The target is a DUF4304 domain-containing protein from Micrococcales.

Target sequence: MSRNVIQTTIDDFMKSAGFSKKSGSWYRTTDEVITVVELQKSQYGLQYFVNIGLWLRPLGKATAPKEQVCHVRTRLSGLVGNEEGQLEALLDLGVPTPDSERAEKLTTFFEAHMGPALEPVASLESLRAGAGRKVVAASLVRGPAQGLLAV

Starting minibinder sequence: NKLTMEELVEQGLKLIRKFIKENLDEPDEEDIPFITDQISYIAQDMLKDKKEKEELKKLLIKEYFG

Computed backbone of the complex, before any changes:
Amino acid sequence: MSRNVIQTTIDDFMKSAGFSKKSGSWYRTTDEVITVVELQKSQYGLQYFVNIGLWLRPLGKATAPKEQVCHVRTRLSGLVGNEEGQLEALLDLGVPTPDSERAEKLTTFFEAHMGPALEPVASLESLRAGAGRKVVAASLVRGPAQGLLAV
Amino acid sequence: NKLTMEELVEQGLKLIRKFIKENLDEPDEEDIPFITDQISYIAQDMLKDKKEKEELKKLLIKEYFG
């Protein structure tokens, strides 16, 4: 069961950020929000995507929801502005980069962008009116969640 | 090697139908945003060129919902 450098790097980051891995995704559960991070491999190449889902617990019971069914969904690439191309290249094993360099750059990228994006999405208060609002603005929000999040 | 836009639309429709079958039970109007978002992800998966992704996304939305 061989894991590539993208898989090991994100796993190290997510575990250090306090997430628990289950069935190919990483989960953080608070009283109000289950945060789901999924590493998705493209079926059309060696490209990976980092998908982020928020399950708003007042809207329904779940323990480990798939990212695809979450109330708020986004990709990390949609949160990084003009650095999207750099992220896509680091997440593409078809772009040759030594493993140690890829791991170092991905770790730096996750610390600069994913960590800050995941920090303010643990509560409804932050998602409604705090720093989490910026993440919600970049996300697709299901109808019931639009009311709950006042969007 | 390269698929035509028509072939990409056919493949994309199969992928979105699979997504619905595996992840949504009896989808309704509330699920339109989720389906639309998944269509965007499918286009991102299939193509790298920005103009081609936008065209595929538009065609998939039209064919799936229209």

All structures and mutational effects described here come from computation, and none has been measured in an experiment.

## Candidate 1: D37L

The mutation D37L, in the binder's second helix, is predicted to improve binding greatly. Aspartate rests against target L140, whereas leucine reaches both L140 and R73. A nonpolar side chain probably suits L140 and the aliphatic part of the arginine better than a carboxylate does. This candidate becomes the template, the design on which further mutations are made.

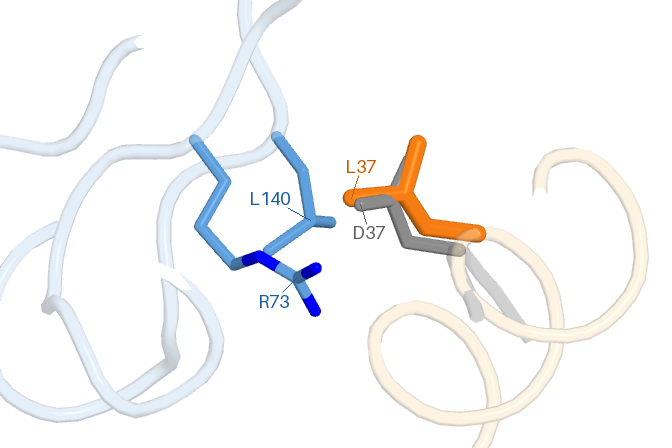
D37L beside target R73 and L140, with the old side chain in gray, the new one in orange and target residues in blue. Each close-up shows one of several predicted models, with close polar atoms joined by dashes; some don't hold up in repeat predictions, and the text doesn't count them.

## Candidate 2: Y41A

With Y41A, one turn along the same helix, predicted affinity is far lower. The tyrosine lies against target R73 and R75, and the alanine variant cannot be placed reliably on the target. The ring plausibly offers these arginines a broad surface that a methyl group cannot replace. Y41 stays.

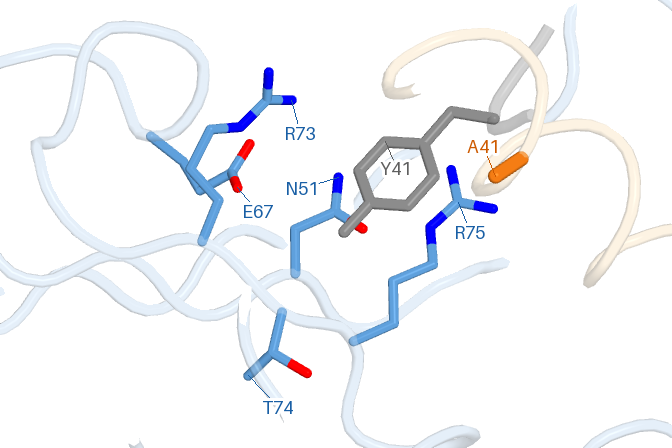
Y41A, laid onto the template's pose, with target N51, E67, R73, T74 and R75.

## Candidate 3: P33A

The modelled interface deteriorates sharply with P33A, in helix 2. Proline only grazes target L140, yet the variant has no dependable binding mode. So small a contact does not explain the loss, although proline may help to shape the local backbone. The template keeps P33.

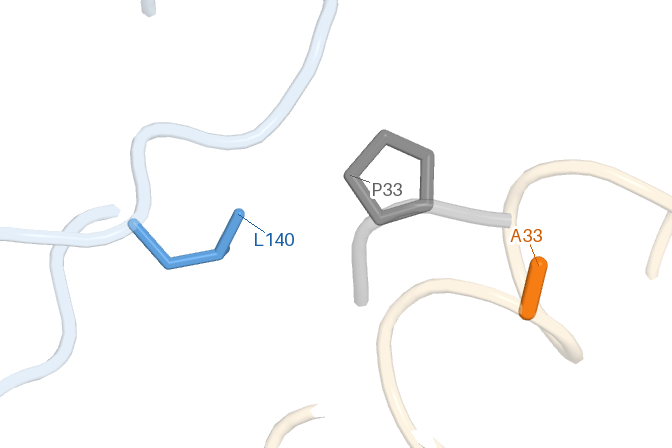
P33A, superimposed on the template's pose, near target L140.

## Candidate 4: D31T

D31T, also in helix 2, is predicted to impair binding severely and is discarded. In the template, the aspartate makes only marginal contact with target R142; with threonine, the binder's placement becomes uncertain. A lost electrostatic attraction or the poor fit of a β-branched residue in a helix could contribute, but the contacts leave the cause open.

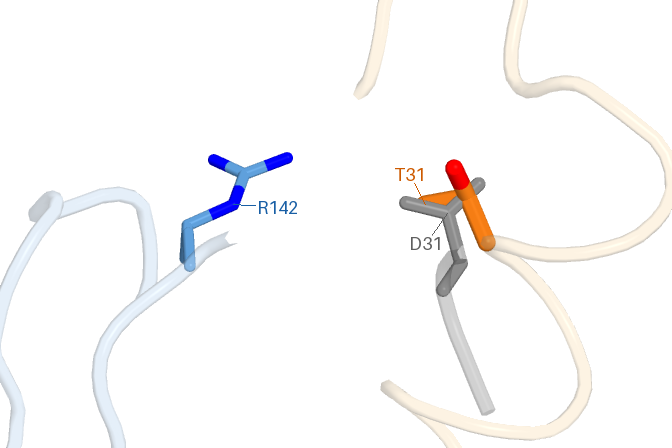
D31T, laid onto the template's pose, near target R142.

## Candidate 5: E30D and Q44S

Combining E30D and Q44S in helix 2 gives a much lower predicted affinity. Binder E30 originally touches target G143, while binder Q44 lies against target F49 and hydrogen-bonds to R75. Both replacements are shorter and may fall short of these partners, but no reliable complex emerges and their effects cannot be separated. Neither is kept.

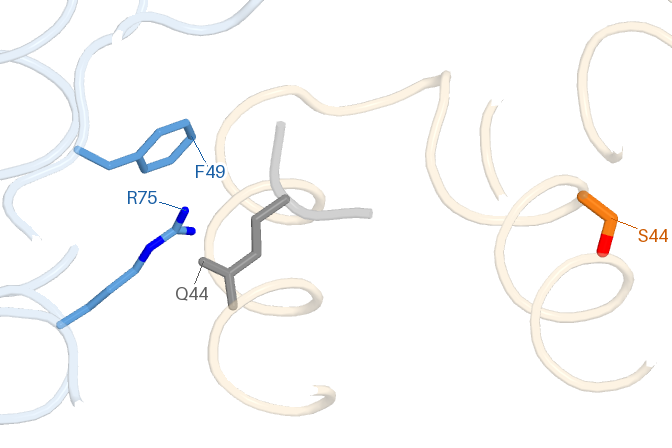
Q44S, overlaid on the template's pose, with target F49 and R75.

## Candidate 6: Y41W and D45Y

When helix 2 receives Y41W and D45Y, the modelled interface deteriorates greatly. In the template, Y41 covers target R73 and R75, and D45 forms a backbone hydrogen bond with target S42. The variant finds no well-defined position, perhaps because one or both larger rings crowd the site. The template is unchanged.

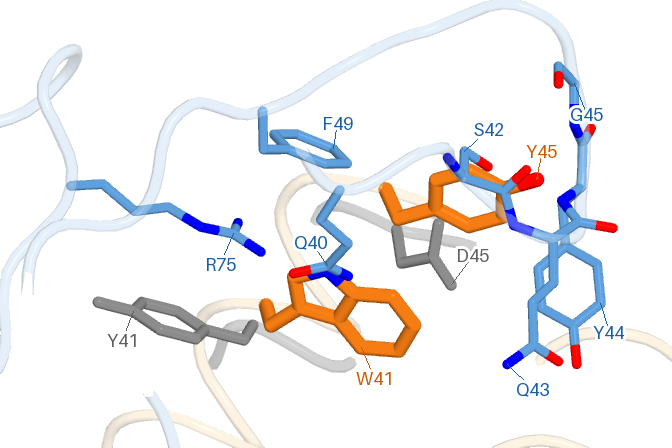
Y41W and D45Y, laid onto the template's pose, with target residues including Q40, S42, Y44, F49 and R75.

## Candidate 7: Q11M and D31Q

Q11M in helix 1 and D31Q in helix 2 together lower the predicted affinity. Methionine replaces a hydrogen bond to target Y44 with nonpolar contact, and binder position 31 loses both its charge and its faint contact with target R142. Binder F34 gains contact with target L140, apparently without compensating. Either mutation could be responsible, and both are dropped.

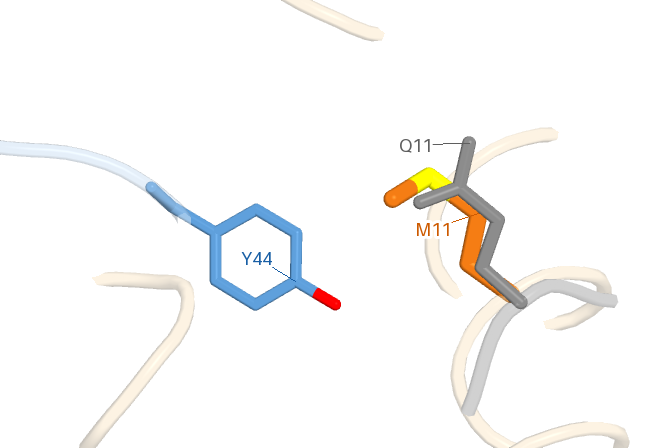
Q11M beside target Y44.

## Candidate 8: L15E and F34Q

With L15E in helix 1 and F34Q in helix 2, the modelled interface improves. Leucine merely brushes target Q43 and Y44, whereas glutamate hydrogen-bonds to Y44. Phenylalanine lies against target R73 and R142; glutamine instead meets L140 and R142 and hydrogen-bonds to the latter. Binder Q11 and D45 also settle against target Y44, and D45 against F49. The new polar contacts may account for the gain, though neither mutation is tested alone. Both enter the template.

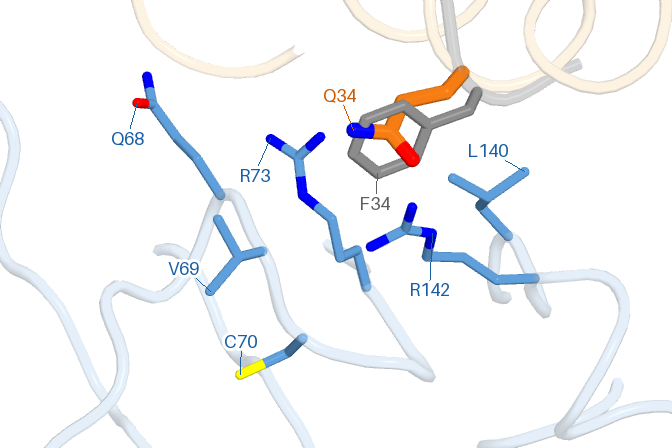
F34Q among target Q68, V69, C70, R73, L140 and R142.

## Candidate 9: N23E and Q34N

Predicted affinity is essentially unchanged by N23E in helix 1 together with Q34N. Binder position 23 trades a hydrogen bond to target Q68 for packing against Q68 and K66 and a salt bridge with K66. Position 34 leaves target L140 and R142 to hydrogen-bond with R73 and the Q68 backbone. Elsewhere, binder D31 pairs with target R142, while binder Q44 loses target F49 and binder D45 loses its backbone bond with target S42. Gains and losses seem to cancel, and the template stands.

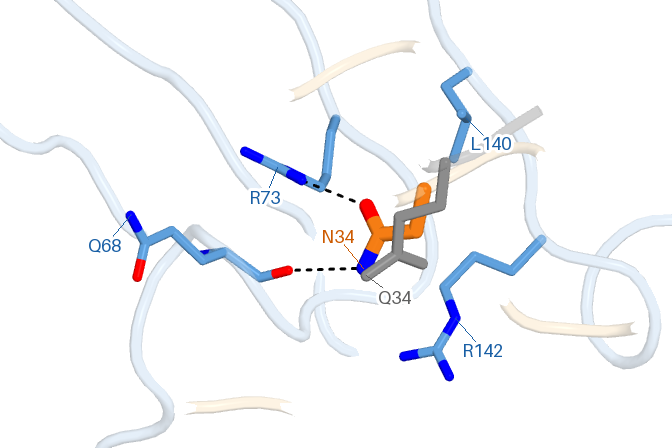
Q34N with target Q68, R73, L140 and R142.

## Candidate 10: Q34Y

Q34Y alone gives a far higher predicted affinity. Tyrosine gives up glutamine's hydrogen bond to target R142, but still lies against L140 and R142, adds R73 and hydrogen-bonds to the backbone of Q68. It probably succeeds by combining a broad ring with a polar tip. Binder N23 also gains packing against target Q68, although binder Q44 loses target F49. Y34 is carried forward.

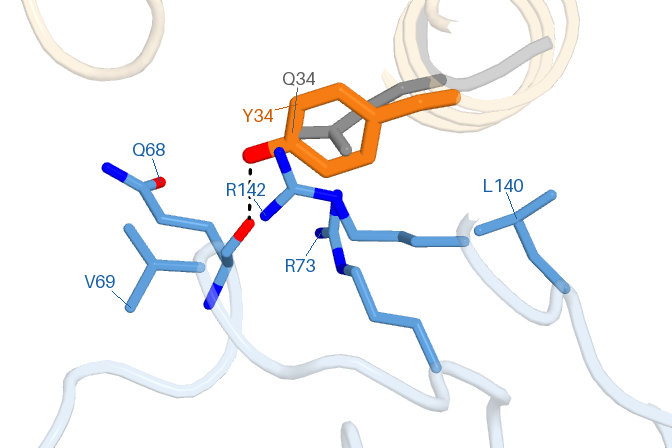
Q34Y with target Q68, V69, R73, L140 and R142.

## Candidate 11: E22R

The helix 1 charge reversal E22R leaves the modelled interface about as good as before. Glutamate scarcely reaches target Q68 and arginine finds no lasting partner, suggesting a peripheral position. Binder E15 loses its hydrogen bond to target Y44, and binder N23 its packing against Q68, at no evident net cost. The template retains E22.

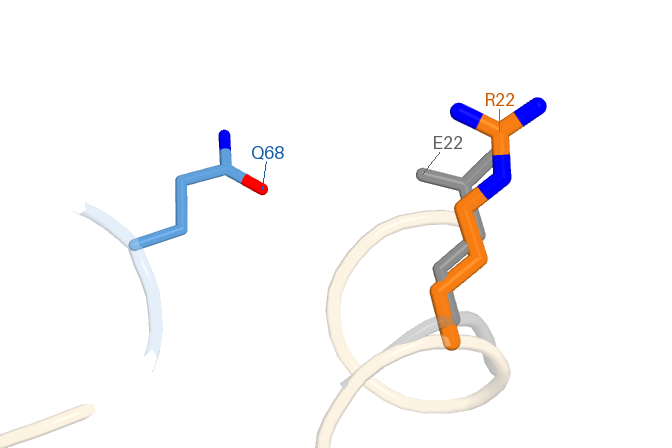
E22R near target Q68.

## Candidate 12: Q44D and D45E

The adjacent helix 2 mutations Q44D and D45E are predicted to have little effect on binding. At binder position 44, a salt bridge replaces the hydrogen bond to target R75, and contact with F49 returns. At position 45, glutamate keeps the backbone-mediated bonds with target S42 and Q43 and the packing against S42 and Y44. It gains a hydrogen bond to Q40 but loses F49 and the other bond to S42. This polar patch appears to tolerate the acidic pair, which is not adopted.

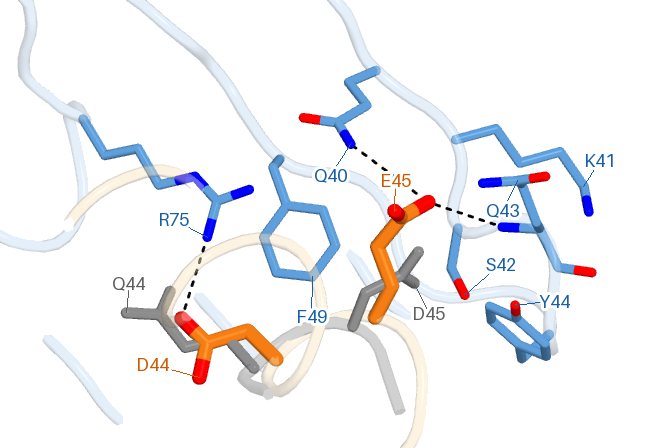
Q44D and D45E with target residues including Q40, S42, Q43, Y44, F49 and R75.

## Candidate 13: Y34R

Y34R is predicted to impair binding. Arginine loses tyrosine's bond to the target Q68 backbone and its contacts with R73 and L140, remaining only against R142. This brings like charges together, so repulsion probably compounds the lost packing. Y34 remains in the template.

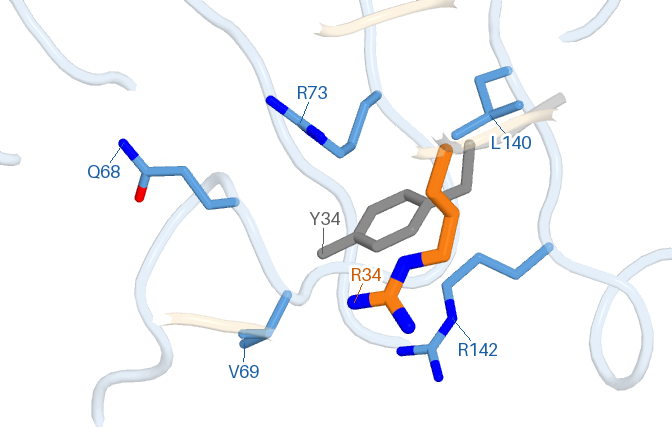
Y34R with target Q68, V69, R73, L140 and R142.

## Candidate 14: Q11H and Y34F

The modelled interface deteriorates under Q11H and Y34F, and neither is retained. Histidine, like glutamine, hardly touches target Y44. Phenylalanine keeps target R73 and R142 but loses L140 and, lacking a hydroxyl, the bond to the Q68 backbone. Binder E15 loses its bond to target Y44 and binder N23 its hold on Q68, while binder D31 gains a salt bridge with R142. The pattern suggests that the hydroxyl matters, although Q11H may share the blame.

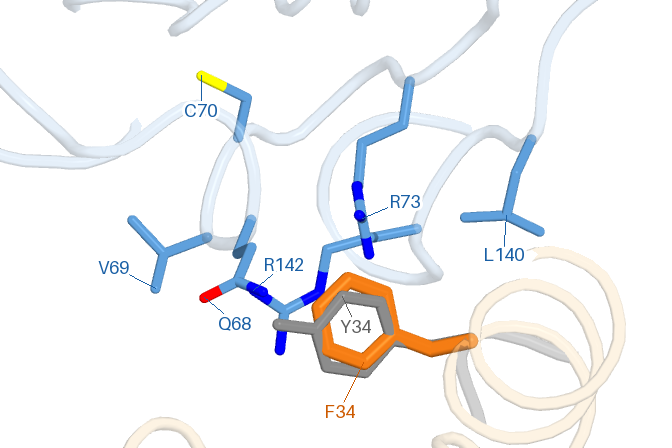
Y34F among target Q68, V69, C70, R73, L140 and R142.

## Candidate 15: Q11I and F19L

For the helix 1 pair Q11I and F19L, predicted affinity is far lower. Isoleucine meets target Y44 more fully than glutamine does, but binder E15 loses its hydrogen bond to that residue. Leucine only skims target Q68, against which the larger phenylalanine rests. Either disturbance could underlie the loss, and the pair is set aside.

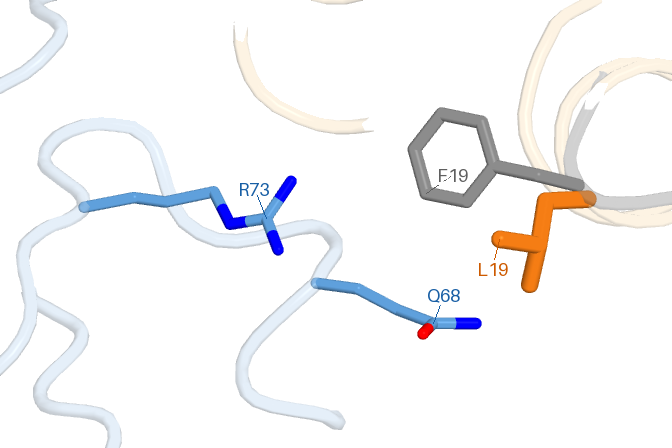
F19L with target Q68 and R73.

## Candidate 16: M46Q

M46Q, late in helix 2, lowers the predicted affinity. Both side chains lie against target Y44, so the contacts alone do not explain the difference. The aromatic ring may prefer nonpolar methionine to an amide that is costly to desolvate. M46 is kept.

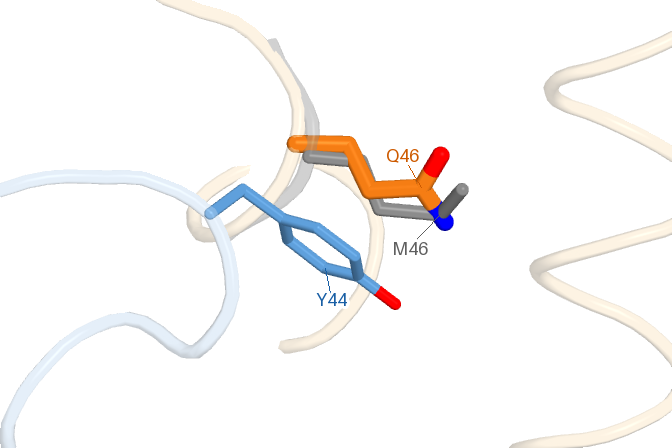
M46Q beside target Y44.

## Candidate 17: D45L

D45L is predicted to impair binding greatly. Aspartate hydrogen-bonds with target S42 and the Q43 backbone while nestling against S42, Y44 and F49. The leucine variant yields no trustworthy complex, presumably because its side chain cannot accept hydrogen bonds from this loop, as aspartate and glutamate can. The template keeps D45.

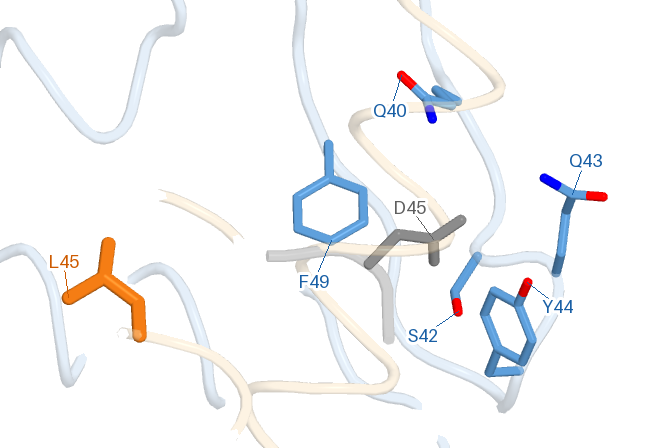
D45L, laid onto the template's pose, with target Q40, S42, Q43, Y44 and F49.

## Candidate 18: Q44Y

With Q44Y, the modelled interface deteriorates severely. Glutamine hydrogen-bonds to target R75, whereas tyrosine leaves the binder without a reliable placement. The ring may be too bulky for a position that accommodates glutamine or, alongside D45E, aspartate. The mutation is rejected.

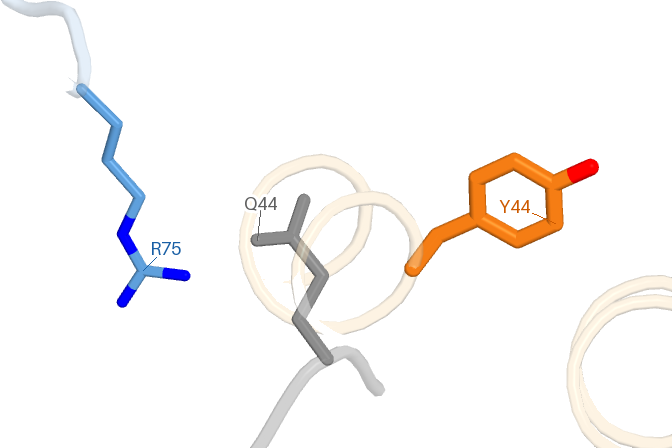
Q44Y, superimposed on the template's pose, near target R75.

## The final design and the target's preferences

The best design is candidate 10, which differs from the start by L15E, F34Y and D37L. Its predicted affinity is far higher than that of the starting design, and its interface is modelled with confidence.

Final sequence: NKLTMEELVEQGLKEIRKFIKENLDEPDEEDIPYITLQISYIAQDMLKDKKEKEELKKLLIKEYFG

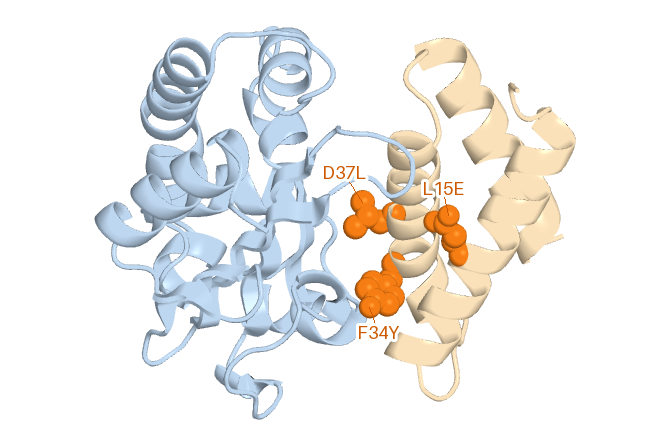
The final complex, with the target in pale blue, the binder in pale orange and the side chains that differ from the start as orange spheres.

The predictions favor a binder whose second helix lays aromatic and nonpolar side chains across target R73, R75, L140 and R142. The clearest gains come from leucine at binder position 37 and tyrosine at 34, which also reaches the target Q68 backbone. Binder Y41 rests against R75 and Q38 hydrogen-bonds to R73. Further along, the preference is for a modestly sized polar or acidic residue at 44 facing target R75, a carboxylate at 45 for the target loop around S42, and methionine at 46 against target Y44. Binder K48, never varied, engages target Q47 and D92.

On helix 1, the favored design has E15 hydrogen-bonding to target Q43 and Y44, with F19 and N23 against target Q68, although these positions are varied only in paired mutations. The predictions argue against arginine at binder position 34, alanine at 41, tyrosine at 44, leucine at 45 and glutamine at 46. They also favor keeping binder D31 and P33, whose sparse contacts understate the computed cost of replacing them.